# Antibody Fv variants against a methionine ABC transporter ATP-binding protein

The target is the methionine ABC transporter ATP-binding protein of Streptomyces sp. WM6378, possibly a single domain of it.

Target (residues unprefixed): MLSPHSYVVHELLALLRSRERRAAQSPWDARARQARDDAAYTLCVLMGERTTAAAVESAERHLAHSRGVVLPNVALAPDRAV

Starting Fv (heavy chain H:, light chain L:, each numbered sequentially): VH: EVQLVQSGPELKKPGASVKVSCKASGYTSSIKVMNWVRQAPGQGLEWMGWIRTSTGEPTYADDFKGRFVFSLDTSVSTAYLQISSLKAEDTAVYYCERAVHFDNWGQGTLVTVSS VL: DIQVTQSPSSLSASVGDRVTITCITSTDISFLLNWYQQKPGKVPKLLISGAKFLLPGVPSRFSGSGSGTDFTLTISSLQPEDVATYYCLQLLGKPWTFGQGTKVEIK

Predicted structure:
């Protein structure tokens, strides 16, 4: 059973990764940069972290410790230590 | 379970200050962020910003930079909203809320600013 | 800032009616929209997280749908206890922005 928080964290992390790729592919596109920065901001608030790197690490740790969390993307195989 | 209990209603004159408290109980170590939300009488909800509980570092929405200050006292699991130089338009109910994907709201604190 | 347009601003329906409330955002916010219920004189209550995830304890007559810019809250069979104002919240772009609310009443 997937909790609302864990579901959103999982999907938001995937969204951030996607928007990071788009911004990197389109460095002149201010909308792509803003879209990345928006996703990063929300992940920071959700995880209580001040930097994107810390928020991503915290999100990955949360998902690794969550029982019943569906991890449909194997690229999310972060540290699974509890 | 997390519970948030806020301080009681305040009646203030313009130019005064007020400090609203939000005391957390239950599994408080799980609270990473405390949000503040404003609701003027008969109006909708406004997100004011948040404070990170691990460091006490606040972040404010643009309209709330200046007279509004978020702070913490971790020894008593309490978040604070302080409003200085009160104006009539600050009259509102102020809510504390744990992260937006948890249903943990304080009961609200009515601050009334009148001459 | 991301604009959130909630409609209708109010509605009146009979017990048992299907009620639909929409929020439209000025830019793509993916799935990052919450729905809240606020009964008169009460604190807001989170009903739906991430556009469509129904919170535990929320009646199954509530459902959410949409992504991108168009989002819908549906009450499949309106009950007397559903009289409230409903708000959406976009939580992708800074600042996070509530819709203006939809007041739901019984005829």
């Amino acid at each position: 059973m997937l909790s609302p928080h864990s579901y959103v964290v999982h999907e938001l992390l995937a969204l951030l990764r996607s928007r990071e790729r788009r911004a990197a592919q389109s460095p002149w596109d201010a909308r792509a940069r803003q879209a990345r920065d928006d996703a990063a901001y929300t992940l920071c608030v959700l995880m209580g972290e001040r930097t994107t790197a810390a928020a991503v690490e915290s999100a990955e740790r949360h998902l690794a410790h969550s029982r019943g969390v569906v991890l449909p993307n194997v690229a999310l195989a972060p540290d699974r230590a509890v | 379970e997390v519970q948030l209990v806020q301080s009681g209603p305040e009646l203030k004159k313009p130019g005064a200050s007020v400090k609203v408290s939000c005391k957390a109980s239950g599994y408080t170590s799980s609270i990473k962020v405390m949000n503040w939300v404003r609701q003027a009488p008969g109006q909708g909800l406004e997100w004011m910003g948040w404070i990170r509980t691990s460091t006490g570092e606040p972040t404010y929405a643009d309209d709330f930079k200046g007279r509004f200050v978020f702070s913490l006292d971790t020894s008593v699991s309490t978040a604070y909203l302080q409003i200085s130089s009160l104006k009539a338009e600050d009259t509102a109910v102020y809510y504390c809320e744990r992260a937006v994907h948890f249903d943990n709201w304080g009961q609200g604190t009515l601050v009334t600013v009148s001459s | 800032d991301i604009q959130v347009t909630q409609s209708p601003s109010s509605l009146s329906a009979s017990v048992g009616d299907r009620v639909t409330i929409t929020c439209i955002t000025s830019t793509d916010i993916s799935f990052l929209l919450n729905w809240y219920q606020q009964k008169p004189g009460k604190v807001p209550k989170l009903l739906i997280s991430g556009a469509k995830f129904l919170l535990p304890g929320v009646p199954s007559r509530f459902s959410g749908s949409g992504s991108g810019t168009d989002f819908t809250l549906t009450i499949s069979s309106l009950q007397p206890e559903d009289v409230a104002t409903y708000y959406c919240l976009q939580l992708l772009g800074k600042p996070w922005t509530f819709g203006q609310g939809t007041k739901v009443e019984i005829k």

All structures and binding outcomes here are computed predictions, not experimental measurements.

## 1. Mutant at H:57

Changing H:glutamate 57 to aspartate, in CDR-H2, is predicted to be harmless but no help. Glutamate rests against target Arg50, whereas aspartate forms a salt bridge with it. Meanwhile L:Asp28 loses its backbone hydrogen bond to Arg19, possibly offsetting the gain. The starting design remains the parent.

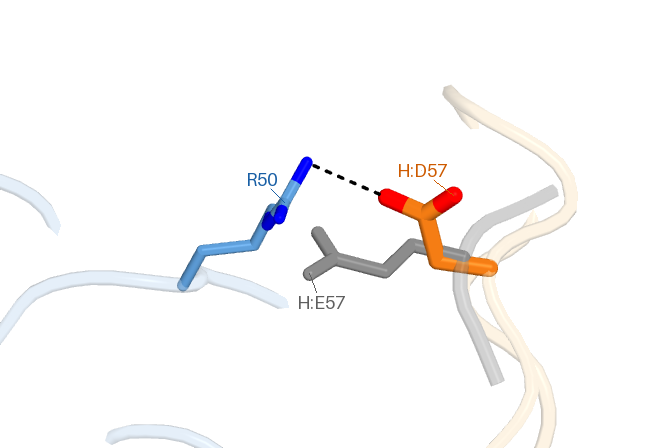
H:glutamate 57 to aspartate beside Arg50, with the old side chain gray, the new one orange and target residues blue. Dashes in these pictures mark polar contacts in a single prediction; only those that persist from model to model count as bonds in the text.

## 2. Mutant at H:101

With H:histidine 101 to leucine, in CDR-H3, predicted binding is stronger. Both residues touch His5, Val8 and Leu46, a largely nonpolar helical patch that probably suits leucine better. H:Arg52 gains a hydrogen bond to the Glu49 backbone and L:Leu32 reaches Leu12, although the L:Asp28–Arg19 bond and the L:Phe53–Leu2 contact disappear. This mutant becomes the parent.

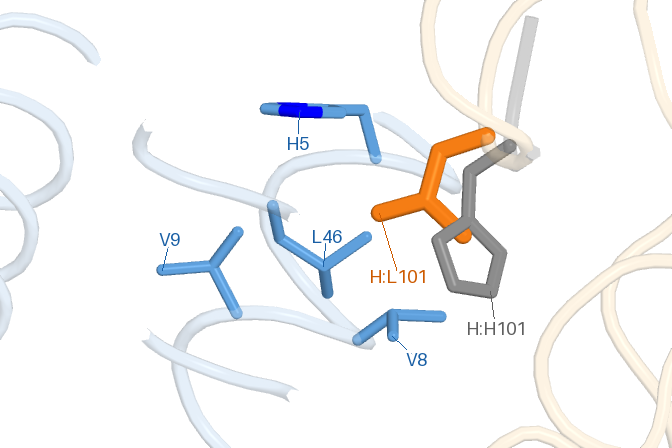
H:histidine 101 to leucine, with His5, Val8, Val9 and Leu46.

## 3. Mutant at H:57 and L:91

The combination of H:glutamate 57 to lysine and L:leucine 91 to valine ranks lower. In this parent H:Glu57 forms a salt bridge with Arg50, which lysine replaces with contact between like charges. L:Val91 preserves the backbone hydrogen bond to Thr42. Charge reversal is the likelier cause, though it is not isolated.

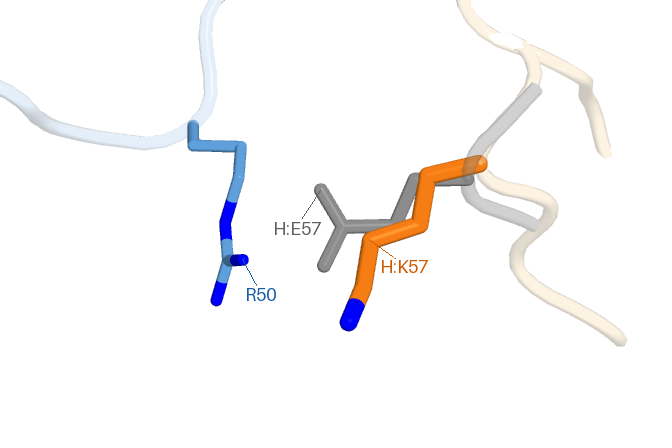
H:glutamate 57 to lysine, next to Arg50.

## 4. Mutant at H:57, L:32, L:49 and L:92

Together, H:glutamate 57 to aspartate, L:leucine 32 to aspartate, L:serine 49 to tyrosine and L:leucine 92 to asparagine give a far poorer predicted binder. The model cannot place it reliably, so its contacts are unknown. In the parent, L:Leu32 touches Leu12 and L:Leu92 touches Asp38 and Ala39; polar replacements may forfeit this packing.

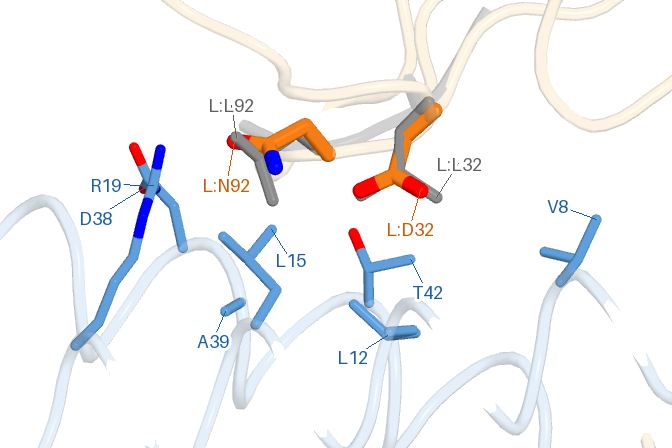
L:leucine 32 to aspartate and L:leucine 92 to asparagine, superimposed on the parent's pose near Leu12, Asp38 and Ala39.

## 5. Mutant at L:92

Changing L:leucine 92 to tyrosine, in CDR-L3, is predicted to diminish binding. Tyrosine keeps the Asp38 contact and the backbone bond to Thr42, reaches Leu15 and hydrogen-bonds to Arg19, but leaves Ala39. Leucine's fit against this small helical residue may matter more than an added polar contact.

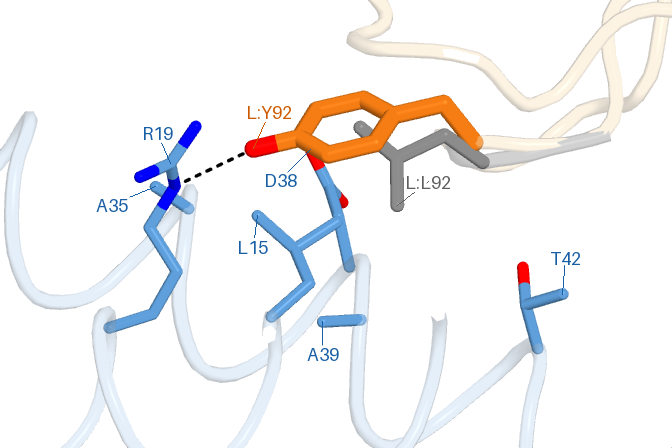
L:leucine 92 to tyrosine, with Leu15, Arg19, Asp38, Ala39 and Thr42.

## 6. Mutant at H:100, L:30, L:53 and L:91

A mutant carrying H:valine 100 to proline, L:serine 30 to glycine, L:phenylalanine 53 to isoleucine and L:leucine 91 to phenylalanine ranks higher. L:Phe91 exchanges a backbone bond to Thr42 for packing against Val8 and Leu46, plausibly filling nonpolar space. L:Ile53 retains Pro4 and Tyr7, H:Pro100 grazes Leu46 as valine did, and L:Gly30 largely withdraws from Leu15.

Elsewhere, H:Lys32 gains Gly48, H:Trp50 gains Tyr41, and H:Arg52 moves from Gly48 toward Val45. No single change can be credited, and all four pass into the new parent.

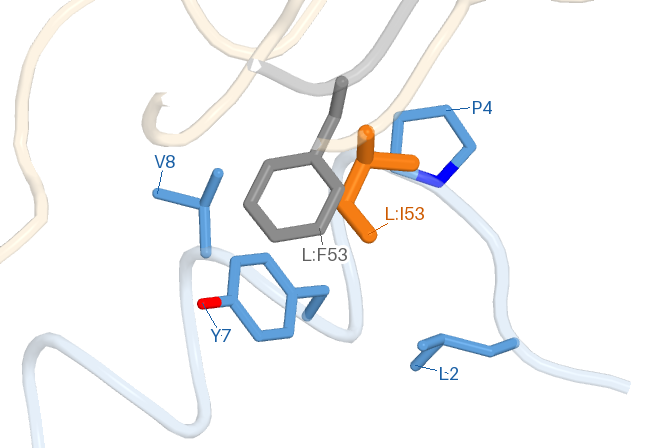
L:phenylalanine 53 to isoleucine, near Pro4 and Tyr7.

## 7. Mutant at L:28, L:29, L:30 and L:96

Combining L:aspartate 28 to arginine, L:isoleucine 29 to leucine, L:glycine 30 to isoleucine and L:tryptophan 96 to tyrosine is predicted to be very harmful. The pose shifts, and the altered CDR-L1 residues make no lasting target contact. The parent's backbone bond from L:Asp28 to Arg19 is lost, perhaps through repulsion between arginines. L:Tyr96 keeps Val45, touches Tyr41 and hydrogen-bonds to Thr42, but both it and L:Phe91 lose Leu46.

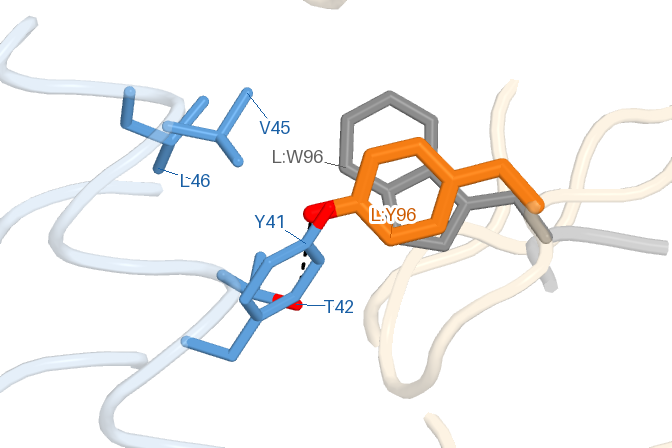
L:tryptophan 96 to tyrosine, with Tyr41, Thr42, Val45 and Leu46.

## 8. Mutant at H:57 and L:49

Predicted binding is weaker with H:glutamate 57 to glutamine and L:serine 49 to tyrosine. Neither residue at H:57 now engages the target consistently. At framework position L:49, serine only brushes Pro4 and Val8, while tyrosine presses against both and His5. However, H:Leu101 loses Val8 and Leu46, suggesting that the ring crowds out a more useful neighbour.

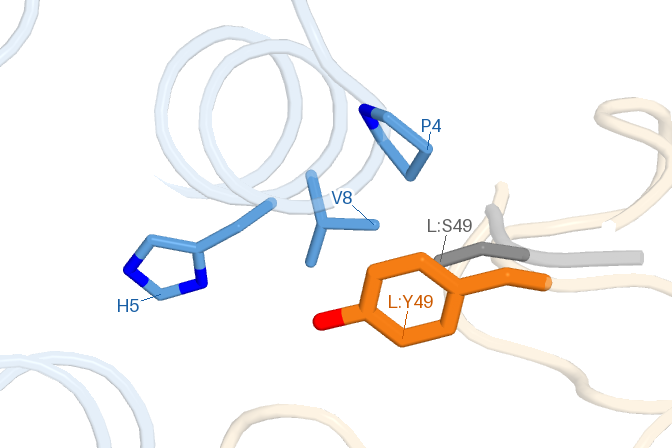
L:serine 49 to tyrosine, beside Pro4, His5 and Val8.

## 9. Mutant at L:31 and L:55

The pair L:phenylalanine 31 to asparagine and L:leucine 55 to glutamate is predicted to boost binding. Phenylalanine merely lies against Glu11; asparagine keeps that contact and hydrogen-bonds to Glu11 and Tyr7, so an amide seems better matched to this polar edge. L:Glu55 touches Pro4 as leucine did, while H:Leu101 gains Val9 and L:Ser49 settles against Pro4. The changes are not tested separately, and both enter the parent.

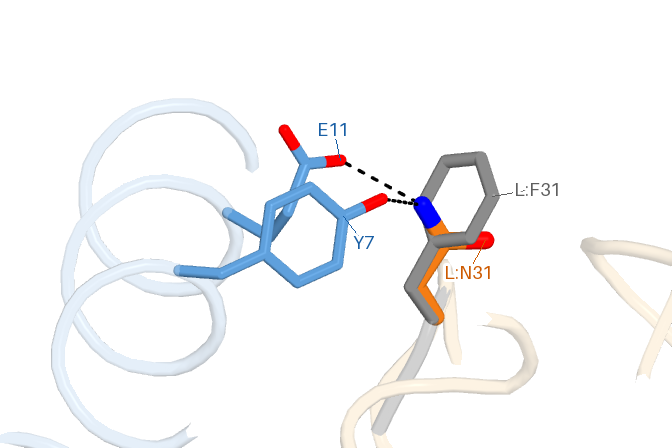
L:phenylalanine 31 to asparagine, with Tyr7 and Glu11.

## 10. Mutant at L:29, L:50, L:92 and L:93

With L:isoleucine 29 to valine, L:glycine 50 to serine, L:leucine 92 to lysine and L:glycine 93 to alanine, the mutant ranks much lower. No dependable pose emerges. Lysine puts a charge where L:Leu92 meets Leu15 and Ala39. The glycines, near Tyr7 and Val8 (L:50) and Thr42 (L:93), may also leave little room for side chains.

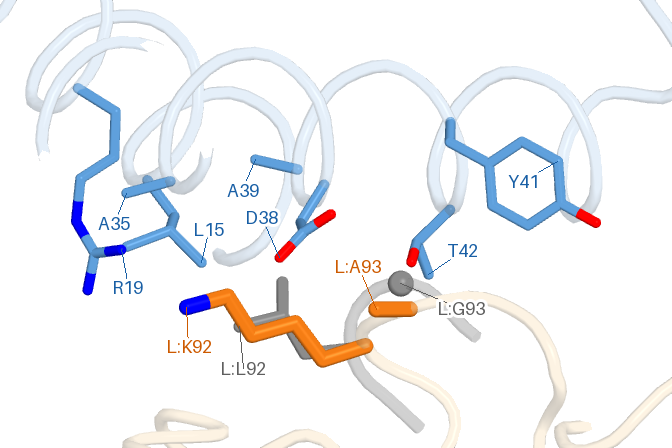
L:leucine 92 to lysine and L:glycine 93 to alanine, near Leu15, Ala39 and Thr42.

## 11. Mutant at H:101, L:30, L:52 and L:53

Introducing H:leucine 101 to asparagine, L:glycine 30 to serine, L:lysine 52 to serine and L:isoleucine 53 to phenylalanine makes predicted binding far weaker. H:Asn101 gives up Val8, Val9 and Leu46 and scarcely reaches His5, probably a major loss of nonpolar packing. L:Ser52 and L:Phe53 both retreat from Tyr7, and L:Asn31 loses its bond to Glu11. Renewed contact between L:Ser30 and Leu15 does not compensate.

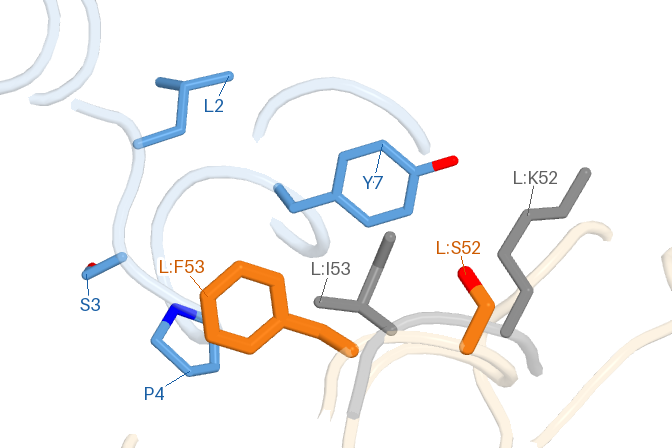
L:isoleucine 53 to phenylalanine and L:lysine 52 to serine, with Ser3, Pro4 and Tyr7.

## 12. Mutant at H:52 and L:49

Changing H:arginine 52 to serine and L:serine 49 to isoleucine yields a poorer predicted binder. Arginine lies against Val45 and hydrogen-bonds to the Glu49 backbone; serine appears too short for either. L:Ile49 adds contact with Val8, but H:Leu101 loses Val9, echoing mutant 8. H:Lys32 also releases Leu46 and Gly48.

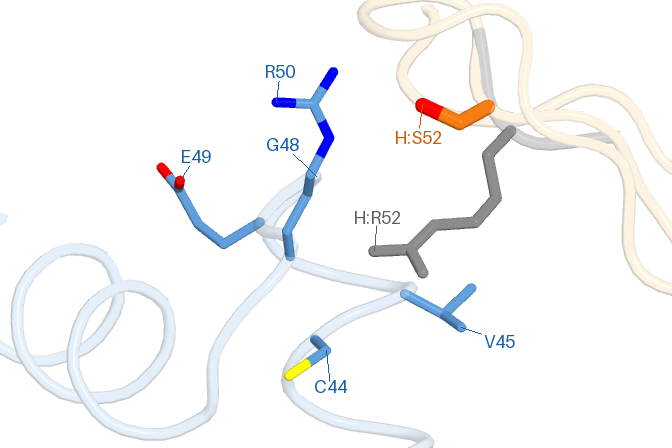
H:arginine 52 to serine, near Val45 and Glu49.

## 13. Mutant at H:100, L:30, L:53 and L:92

The set H:proline 100 to aspartate, L:glycine 30 to leucine, L:isoleucine 53 to glutamate and L:leucine 92 to methionine is predicted to diminish binding greatly. Its placement is too uncertain to read contacts. Carboxylates replace nonpolar residues that touch Leu46 (H:100) and Pro4 and Tyr7 (L:53), and burying them could be costly.

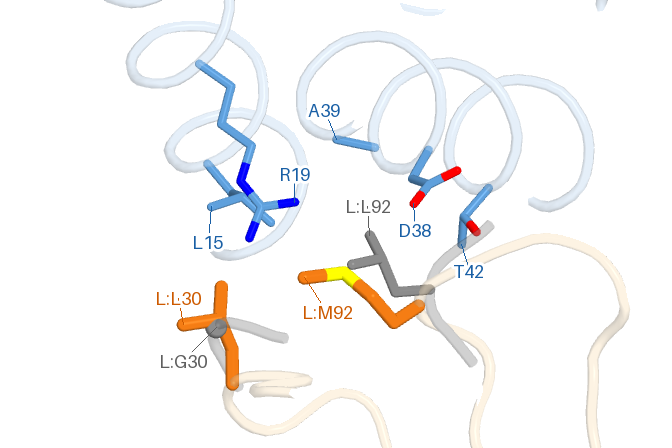
L:leucine 92 to methionine and L:glycine 30 to leucine, with Leu15, Arg19 and Ala39.

## 14. Mutant at H:32 and L:92

Pairing H:lysine 32 to threonine with L:leucine 92 to histidine ranks far lower. H:Thr32 hydrogen-bonds to the Val45 and Leu46 backbone but loses Met47. L:His92 keeps Leu15 and gains a backbone bond to Thr42, yet trades Ala39 for Ala35. The pose shifts, and H:Arg52 leaves Val45. As in mutant 5, new hydrogen bonds seem unable to offset disturbed packing.

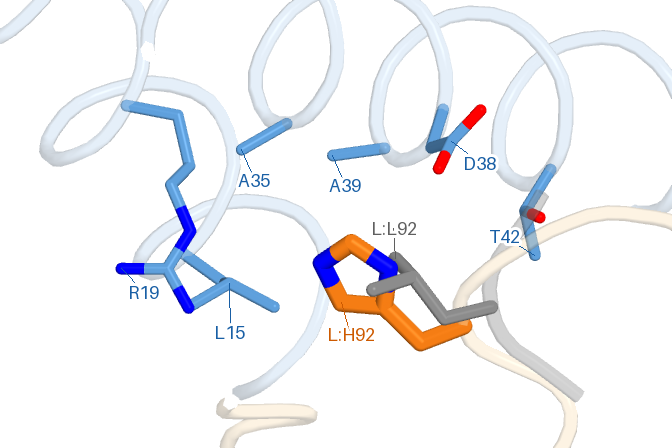
L:leucine 92 to histidine near Leu15, Ala35, Ala39 and Thr42, with the parent superimposed on the mutant's pose.

## 15. Mutant at L:32, L:50, L:92 and L:93

Combining L:leucine 32 to valine, L:glycine 50 to arginine, L:leucine 92 to valine and L:glycine 93 to leucine gives a much poorer predicted binder. The model finds no trustworthy arrangement. Shorter side chains may fail to reach Leu12, Leu15 and Ala39, while bulk replacing the glycines may clash.

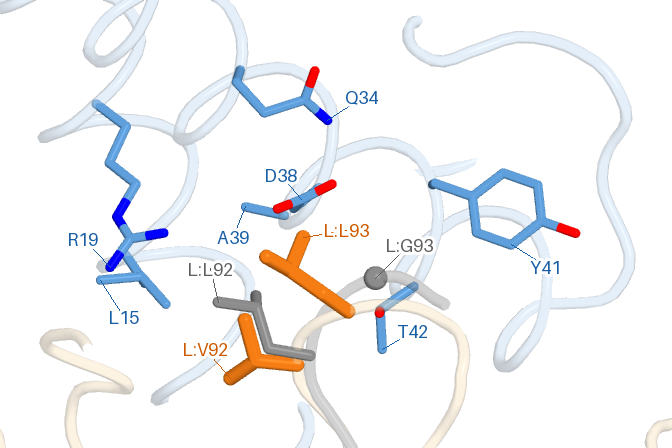
L:leucine 92 to valine and L:glycine 93 to leucine, overlaid on the parent's pose near Leu15, Ala39 and Thr42.

## Final design and target preferences

Mutant 9, which inherits the changes of mutants 2 and 6, is the best design. It ranks far above the start, with a confidently modelled interface.

Final sequence: VH: EVQLVQSGPELKKPGASVKVSCKASGYTSSIKVMNWVRQAPGQGLEWMGWIRTSTGEPTYADDFKGRFVFSLDTSVSTAYLQISSLKAEDTAVYYCERAPLFDNWGQGTLVTVSS VL: DIQVTQSPSSLSASVGDRVTITCITSTDIGNLLNWYQQKPGKVPKLLISGAKILEPGVPSRFSGSGSGTDFTLTISSLQPEDVATYYCLQFLGKPWTFGQGTKVEIK

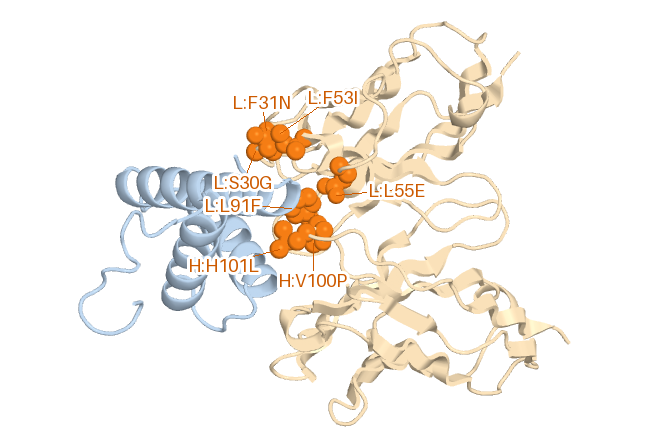
The final complex, with the target pale blue, the binder pale orange and side chains that differ from the start as orange spheres.

The predictions favor nonpolar side chains against the target's helices. The clearest cases are H:Leu101 against His5, Val8, Val9 and Leu46, and L:Leu92 against Leu15 and Ala39; every mutant replacing either leucine ranks lower. L:Phe91, L:Trp96, H:Trp50, L:Leu32 and L:Ile53 extend this packing. At the edges, the favored design places an amide at L:31 for Tyr7 and Glu11, an acid at L:28 for Arg19, and arginine at H:52 for the Glu49 backbone.

Less certainly, since the evidence comes from combined changes, the predictions favor small residues at L:30, L:49, L:50 and L:93. They argue against charges on nonpolar patches, positive residues facing Arg19 or Arg50, and hydrogen bonds gained at the expense of packing.